# Mutating a minibinder against an Acinetobacter baumannii FRG domain-containing protein

An exposed strand edge poses a double chemical problem. Its backbone needs hydrogen-bond partners in the proper register, while the nonpolar side chains beside it need covering without stranding any charged groups away from water. This site on the FRG domain-containing protein from Acinetobacter baumannii made both demands of a 69-residue minibinder.

Target sequence: MQQSQLAVYAQHYGVETRLLDWTKNPFVASYFACSHALKMNYDPNSKFCIWVLNSESITNELNQVLEVLDPPKGLNQHISHQQGVLTYTKNHIKIFNKFGTRPCLKDILKYYESGYRLLKITLGYELIVELFNYCNIHNFNACHLFRGANGAAMHTTDLLNFDDYKYPIED

Starting binder: MISYEELVELIKNDPELQKQFDKISAKVKRDEKGKIVDLDITAKPKKPSHLIQFMKENLGHLIAKSEFE

In silico complex, binder last:
């Protein structure tokens, strides 16, 4: 079993790993961004974002230090519904020596002069409202991503927060 | 042999990205020799429908993550 595959199993059982949680589906990332924004106080200057990376651009020299992994099927039901993927950092010690701290994906891309591959999409108030509604209607919501009573409770909470977000109480 | 600077300019002026986004900005940090050592490419969607269309057109070719600042 590769070290990356072993790390996926360890993370599933709650062991801290160098894996980073991403999704193959940008609408899932959109749901999470919107859900979090709805929980915060309204702020038209809020800086919520979605990071996107072309998964096919991770080639050649990056494959020596970075691996994109699909979680094993059946290991975690929520990961399957969220179309989650993991990024694994190989040779972490070399990169840590360069940055002096635990590197994130952005630091790795900068080290290999690949930062242009990463795009930060900013989400303003108006965009959050429309994007959440789109996600909700197309079943990118807590009911479908988490399932069960917990998912239903989270979905209800999301809808209540959405009402408050759209129609904040003024002075 | 395209330089890092040329790649940044190509991305900022990419017609496909300009179709969906209002402003593509790049924050560039250079060392004392002028080499780019930090790059943040940020894009603002024109409208919600443009972002949704971008995500639809690239479905299956992207990985994505939400972040809060």
């Amino acid at each position: 079993m590769q070290q990356s595959q072993l790390a996926v199993y360890a993370q599933h059982y709650g062991v801290e790993t160098r894996l980073l949680d991403w999704t193959k589906n940008p609408f899932v990332a959109s749901y999470f961004a919107c859900s979090h924004a709805l929980k915060m106080n309204y702020d038209p200057n809020s800086k919520f974002c979605i990071w996107v990376l072309n998964s096919e651009s991770i080639t050649n020299e990056l494959n020596q230090v970075l691996e994109v992994l699909d979680p094993p099927k059946g290991l975690n039901q929520h990961i399957s519904h969220q179309q989650g993927v993991l990024t694994y950092t190989k040779n972490h010690i070399k990169i840590f020596n360069k940055f002096g701290t635990r590197p994130c994906l952005k630091d790795i891309l900068k080290y290999y002069e690949s930062g242009y591959r990463l795009l930060k999409i900013t989400l303003g108030y108006e965009l959050i409202v429309e994007l959440f509604n789109y996600c909700n209607i197309h079943n990118f919501n807590a009911c479908h991503l988490f399932r069960g009573a917990n998912g239903a409770a989270m979905h209800t909470t999301d809808l209540l927060n959405f009402d408050d977000y759209k129609y904040p109480i003024e002075d | 042999m395209i330089s890092y600077e040329e790649l940044v300019e190509l991305i900022k002026n990419d017609p496909e990205l300009q179709k969906q986004f209002d402003k593509i900005s790049a924050k560039v940090k250079r060392d004392e020799k002028g080499k780019i050592v930090d790059l943040d490419i940020t894009a603002k969607p024109k409208k919600p429908s443009h972002l949704i269309q971008f995500m639809k057109e690239n479905l299956g070719h992207l990985i994505a993550k939400s972040e809060f600042e």

All structures and binding outcomes here were computed, and none was checked by experiment.

In the starting model, the binder's second strand paired with target Lys120 and Thr122, and its third strand with target Thr23, Cys49, Trp51 and Leu53. The binder's third helix lay across target Pro26, Phe27, Ile121, Leu127 and Tyr134, while its first helix rested on target Tyr116.

## Ile52Met

With Ile52Met, the binder was predicted to bind the target more tightly, and this mutant became the running best. In the third helix, isoleucine had contacted target Phe27 and Tyr134. Methionine kept both and also reached Pro26, plausibly because its longer, unbranched chain could bend between the rings.

The pose shifted too, so the gain may not have been purely local. Binder Tyr4 gained a hydrogen bond to the target Arg117 backbone and contact with Leu119, and binder Leu39 moved from target Tyr116 to Leu119. Binder Leu7 left target Tyr116, and binder Phe21 left target Ile121.

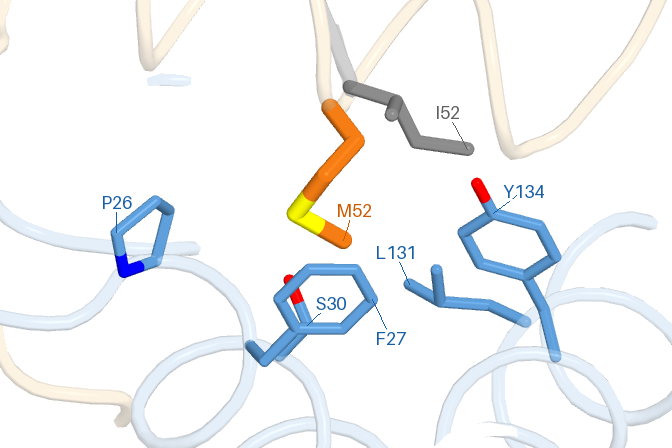
Ile52Met, with the old side chain in gray, the new one in orange, and target Pro26, Phe27 and Tyr134 in blue. Each close-up shows one of several predicted models, with close polar atoms joined by dashes; some don't hold up in repeat predictions, and the text doesn't count them.

## Phe68Trp

Should the binder carry Phe68Trp, the prediction went, its affinity would hold steady. In the running best, this third-strand phenylalanine lay against target Trp22, Trp51, Leu105, Lys106 and Leu118. Tryptophan settled instead against His36, Ala37, Phe48 and Tyr125. The larger ring apparently traded one patch for a comparable one, and Phe68 stayed.

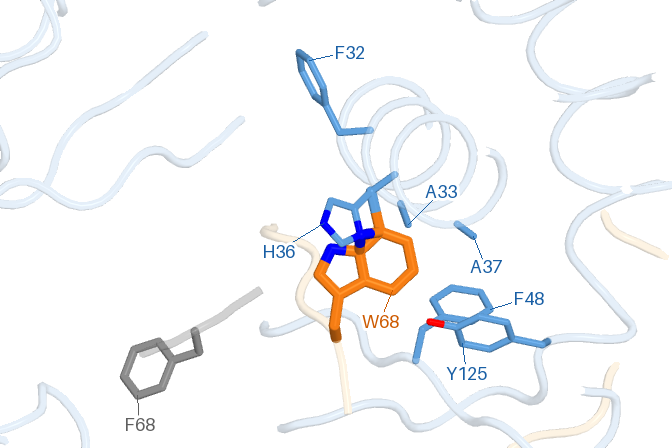
Phe68Trp near target His36, Ala37, Phe48 and Tyr125, with the old binder laid onto the new pose.

## Ile41Asp

The complex bearing Ile41Asp was predicted to be far looser than with the running best, and the mutation was dropped. Ile41, in the second strand, had rested on target Leu119 while its backbone hydrogen-bonded to Lys120 and Thr122. The mutant could not be placed reliably on the target. A likely reason was that aspartate, a poor strand former, removed nonpolar contact and put a charge where strand pairing would restrict its access to water.

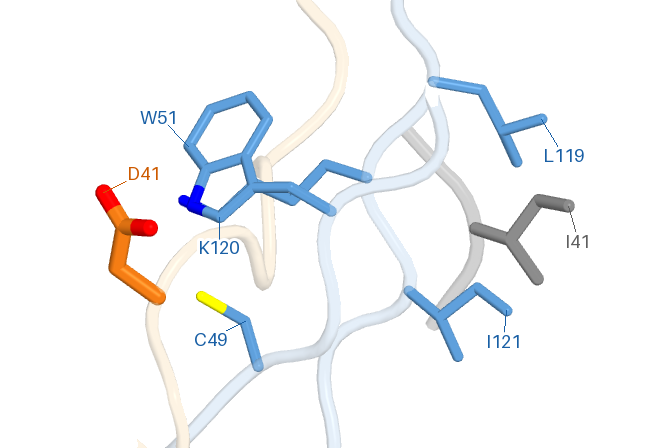
Ile41Asp laid onto the earlier design's pose, near target Leu119, Lys120 and Ile121.

## Lys65Val

In this model, Lys65Val appeared to leave the binder no better or worse at binding. The third-strand lysine had lain against target Trp22 and paired with the Trp51 backbone, whereas valine only grazed Trp51. Elsewhere, binder Lys56 gained contact with target Pro26 and Phe27, and binder Asp40 lost contact with target Lys120. These changes may have cancelled out, and lysine was retained.

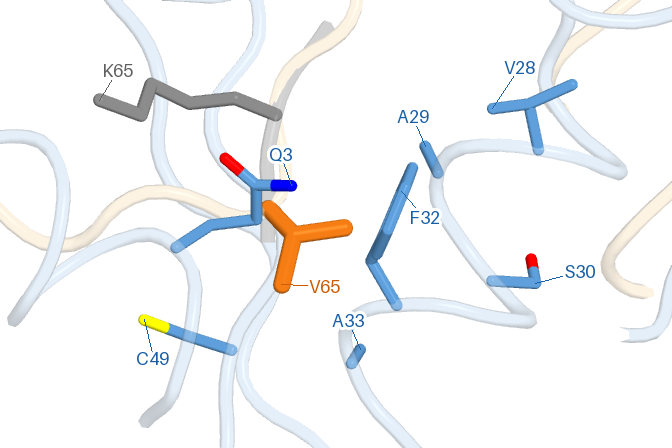
Lys65Val with target Ala29, Phe32, Ala33 and Cys49.

## Asp31Leu

Judged against the running best, Asp31Leu conferred greatly diminished predicted binding and was discarded. Asp31 sat in a binder loop with no persistent target contact, yet the mutant had no dependable bound pose. The contacts did not explain this. Aspartate often stabilizes turns by hydrogen-bonding to nearby backbone, which a leucine side chain cannot do, so the binder's own shape may have suffered.

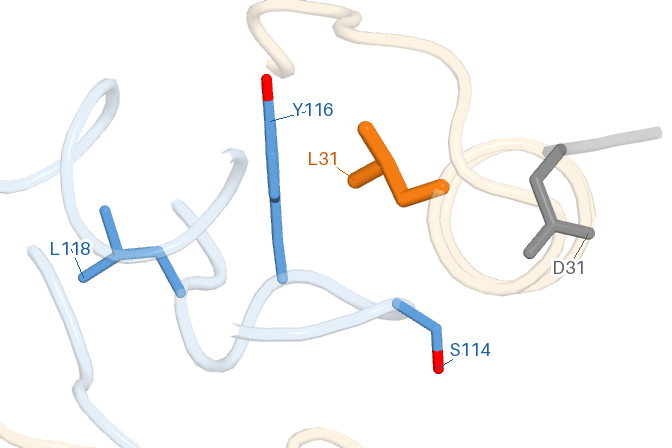
Asp31Leu laid onto the earlier design's pose, with target Ser114, Tyr116 and Leu118.

## Ile63Leu

For the Ile63Leu mutant, the modelled interface bound no differently. Ile63, in the third strand, contacted target Trp22 and Val85 and paired with the Leu53 backbone. Leucine preserved all of this and added packing against Lys24, Leu53 and Ser55, although binder Tyr4 lost its hydrogen bond to target Arg117. Touching more residues brought no net benefit, so isoleucine remained.

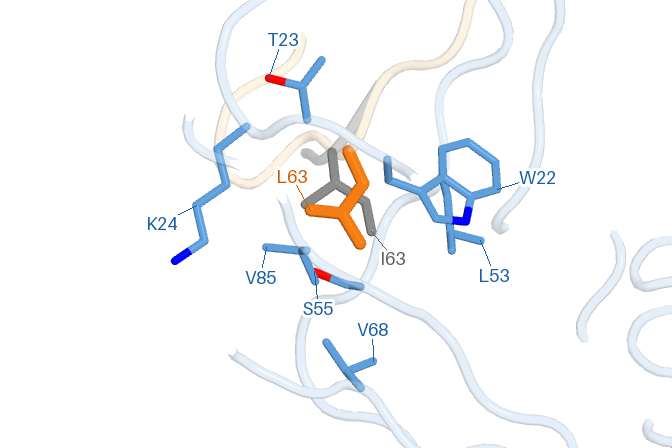
Ile63Leu among target Trp22, Lys24, Leu53, Ser55 and Val85.

## Lys35Met

With Lys35Met, the binder appeared in the model to bind just as tightly. This loop lysine had formed a salt bridge with target Glu113 in the starting design, but in the running best it merely brushed Ser114 and Gly115. Methionine made no lasting contact. There seemed to be little to lose by removing the charge and no nonpolar partner to gain, and the mutation was not kept.

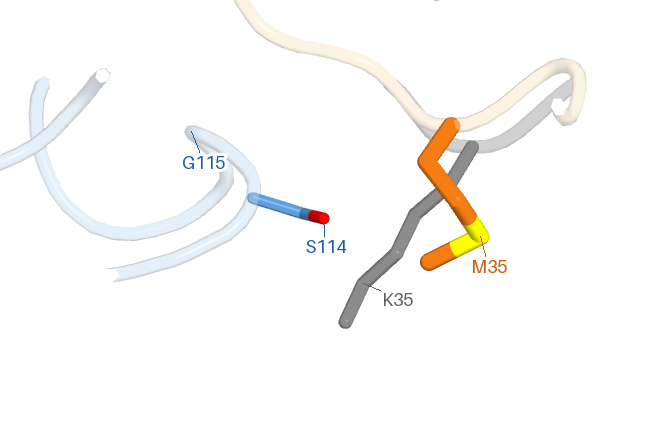
Lys35Met beside target Ser114 and Gly115.

## Ile63Lys

Were the binder to carry Ile63Lys, its affinity was expected to stay level. Lysine maintained the contacts with target Trp22 and Val85 and also lay against Lys24 and Leu53, while the backbone hydrogen bond switched from Leu53 to Thr23. Its methylene chain probably stood in for isoleucine, with the charged tip free to reach water. The running best was unchanged.

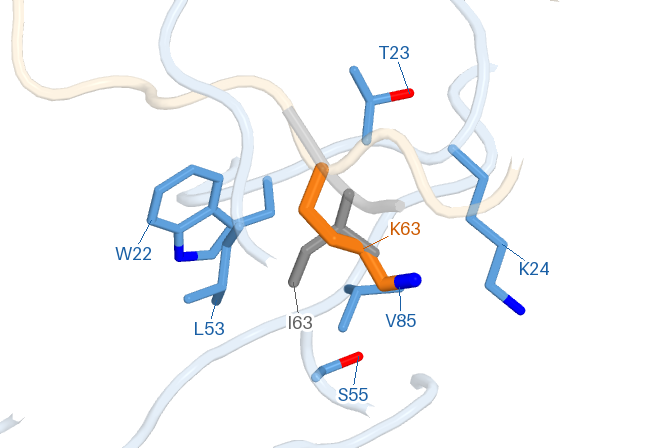
Ile63Lys among target Trp22, Thr23, Lys24, Leu53 and Val85.

## Asp31Asn

The computed complex bearing Asp31Asn was likely no different in strength from the running best, so Asp31 stayed. Neither loop residue engaged the target consistently. Set beside the leucine result, this suggested that the negative charge was dispensable and that a short polar side chain, able to support a turn, was what mattered.

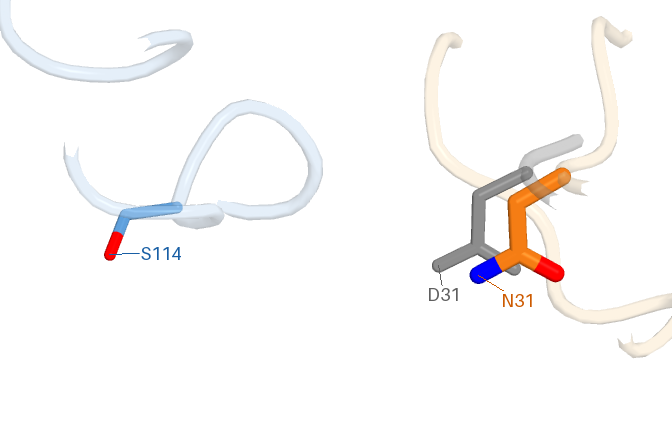
Asp31Asn with target Ser114.

## Asp38Tyr

In this model, Asp38Tyr left binding neither stronger nor weaker. The second-strand aspartate had formed a salt bridge with target Lys106. Tyrosine gave that up and only skimmed Lys120, while binder Asp40 gained a hydrogen bond to target Thr122. The new bond may have compensated, or the salt bridge may have been worth little. Tyrosine was not carried forward.

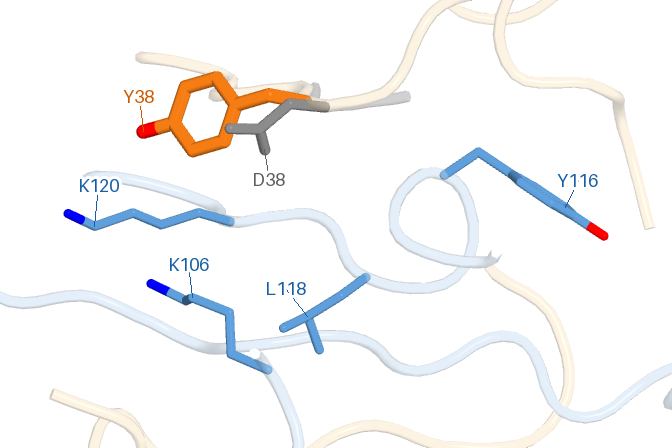
Asp38Tyr near target Lys106, Tyr116, Leu118 and Lys120.

## Lys35Asn

Compared with the running best, Lys35Asn conferred no change in predicted binding and was set aside. The shorter, neutral side chain lost lysine's faint touch on target Ser114 and Gly115, consistent with a loop position facing mostly solvent. A new contact between binder Met1 and target Glu56 made no evident difference.

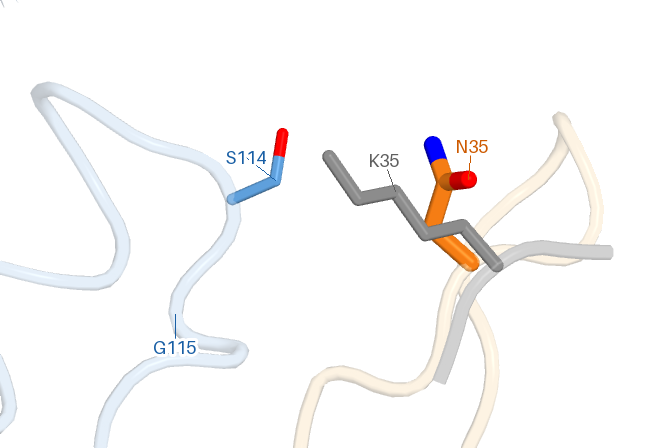
Lys35Asn beside target Ser114 and Gly115.

## Asp38Ile

For the Asp38Ile mutant, the interface was computed to bind about as well as before. Isoleucine lost the salt bridge to target Lys106 and found no stable partner, and this time nothing was gained elsewhere. That favored the idea that the bridge contributed little, as is common for exposed ion pairs competing with water. Asp38 remained.

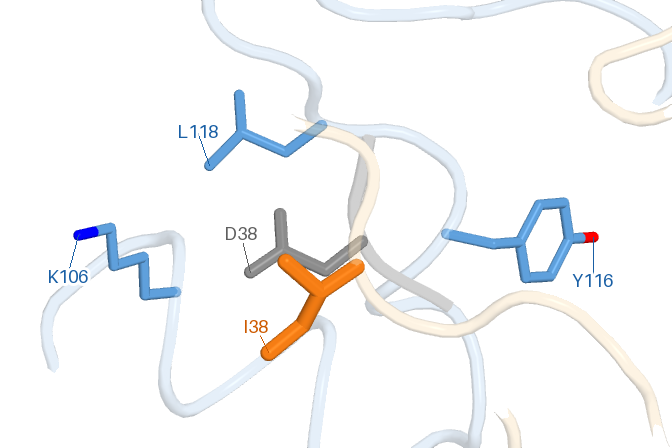
Asp38Ile near target Lys106, Tyr116 and Leu118.

## Glu67Phe

With Glu67Phe, the binder was predicted to hold the target just as tightly. This third-strand glutamate had touched and hydrogen-bonded to target His36. Phenylalanine instead lay against Trp51 and paired its backbone with Cys49, and binder Tyr4 gained a hydrogen bond to the target Leu119 backbone. Swapping a polar contact for an aromatic one seemed an even exchange, and it was not adopted.

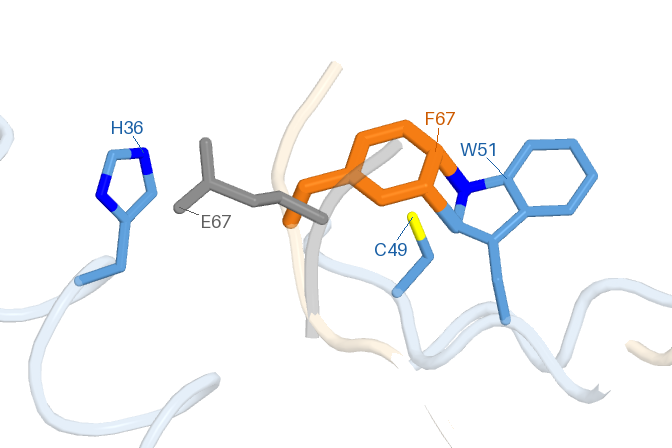
Glu67Phe with target His36, Cys49 and Trp51.

## Glu67Gly

If the binder carried Glu67Gly, its modelled affinity again held steady. The interactions with target His36 disappeared, and glycine made only a backbone hydrogen bond with Cys49. Since glutamate, phenylalanine and glycine fared alike, the side chain here probably mattered little. Glu67 stayed.

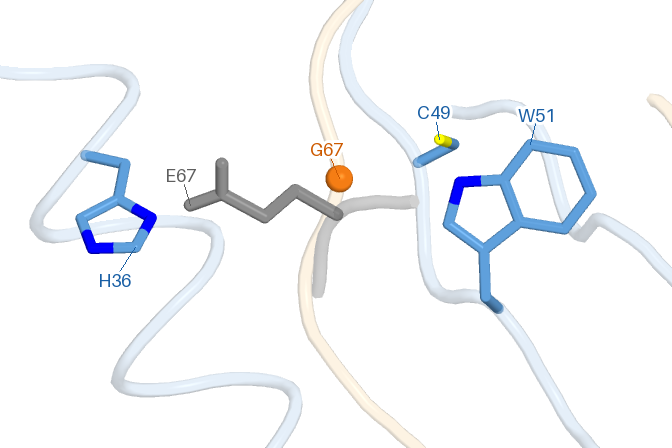
Glu67Gly with target His36, Cys49 and Trp51.

## Ile63Thr

The complex formed with Ile63Thr was predicted to be about as tight as with the running best. Threonine, beta-branched like isoleucine and well suited to strands, kept the contacts with target Trp22 and Val85 and the backbone bond to Leu53. Binder Ser66 also gained a hydrogen bond to the target Ala33 backbone. Modest packing and a paired backbone apparently sufficed at position 63, where isoleucine was retained.

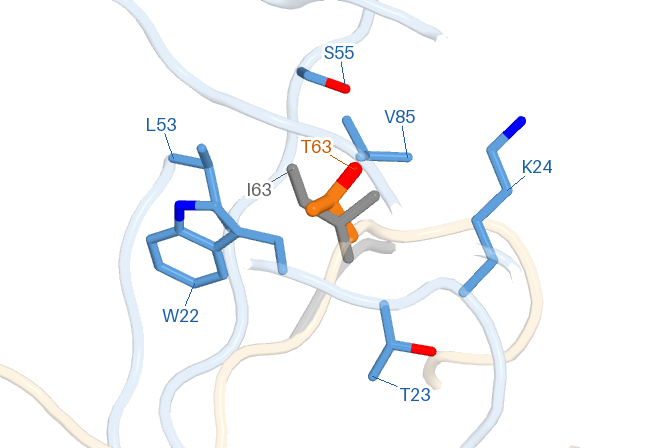
Ile63Thr among target Trp22, Leu53 and Val85.

## Lys35Asp

As modelled, Lys35Asp left the binder no better or worse at binding, and it was not kept. Where lysine had grazed target Ser114 and Gly115, aspartate grazed only Ser114. Binder Lys56 picked up contact with target Phe27, and binder Ser66 bonded to the target Ala33 backbone. Tolerance of a full charge reversal argued against an important electrostatic role for this loop position.

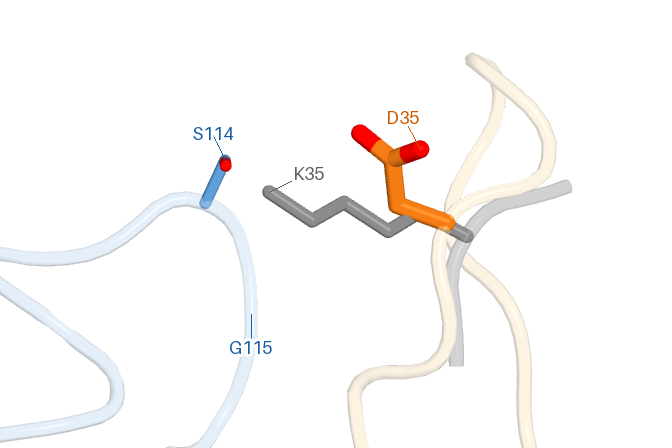
Lys35Asp beside target Ser114 and Gly115.

## Pro48Leu

Judged against the running best, Pro48Leu brought no change in computed binding. At this third-helix position, proline and leucine both rested on target Glu130, Leu131 and Tyr134. Binder Asp40 gained a salt bridge with target Lys120 and a hydrogen bond to Thr122, while binder Ser49 lost contact with target Tyr134. Proline presumably covered this patch adequately already, and it stayed.

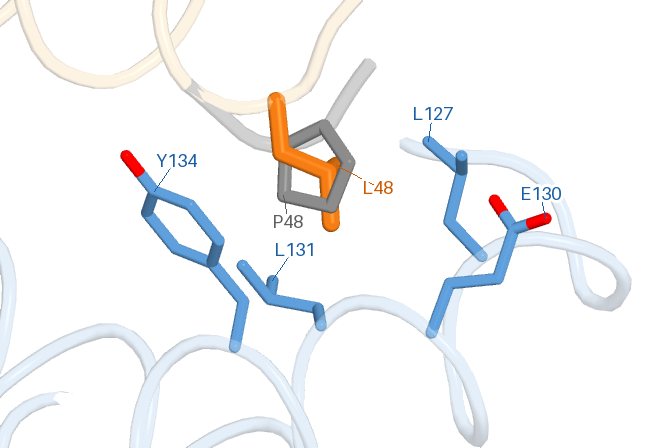
Pro48Leu with target Leu127, Glu130, Leu131 and Tyr134.

## Ala64Phe

For the Ala64Phe mutant, the interface was predicted to bind better, making it the new running best. The third-strand alanine had offered only a backbone hydrogen bond with target Thr23. Phenylalanine kept that bond and set its ring against Lys24, Pro26, Ile50 and Val52, apparently filling a largely nonpolar space that a methyl group could not.

Nearby, binder Lys56 gained contact with target Phe27, binder Ile63 reached target Lys24, and binder Lys65 hydrogen-bonded to the target Asp21 backbone. Binder Asp40 lost its contact with target Lys120.

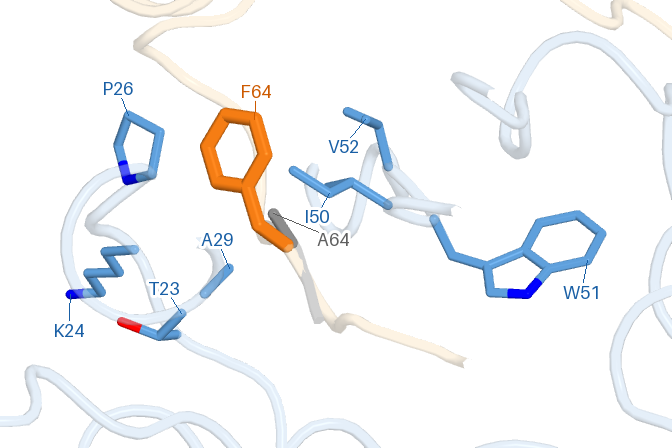
Ala64Phe among target Thr23, Lys24, Pro26, Ile50 and Val52.

## Ile52Met/Ala64Phe and what the target favored

The best design overall was Ile52Met/Ala64Phe. It was predicted to bind far better than the starting binder, and its interface was modelled with confidence.

Final binder: MISYEELVELIKNDPELQKQFDKISAKVKRDEKGKIVDLDITAKPKKPSHLMQFMKENLGHLIFKSEFE

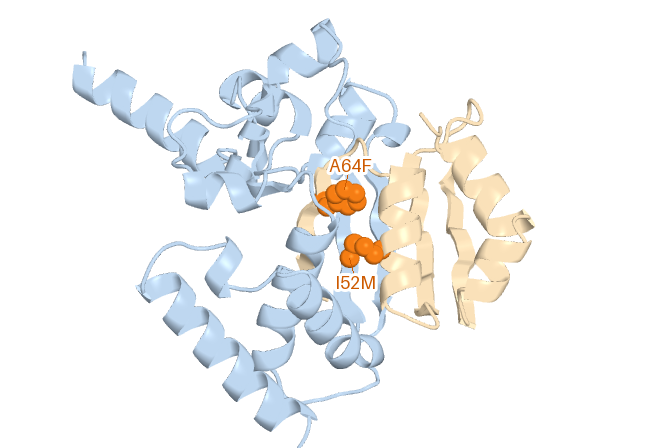
The whole final complex, with the target in pale blue, the binder in pale orange and the Ile52Met/Ala64Phe side chains as orange spheres.

The predictions favored a binder that paired with the target's backbone and covered the adjoining nonpolar surface. In the final model, binder Leu39, Ile41 and Ala43 paired along target Lys120 and Thr122, while binder Ile63, Phe64, Lys65 and Glu67 paired with target Leu53, Thr23, Trp51 and Cys49, respectively. On that framework, the preferred side chains were a flexible hydrophobic one at binder position 52 and a large aromatic one at 64. Both reached target Pro26 while preserving the contacts their positions already made.

Elsewhere on the binder the predictions were permissive. Position 48 accepted proline or leucine, 68 accepted either aromatic tried, and 63 took varied side chains that all still touched target Trp22 and Val85. The charges at 35, 38, 65 and 67 could each be removed without evident cost or benefit.

The changes to avoid were aspartate at position 41, where the models favored a nonpolar strand former, and leucine at position 31, where they favored a short polar residue such as aspartate or asparagine even though neither made regular contact with the target.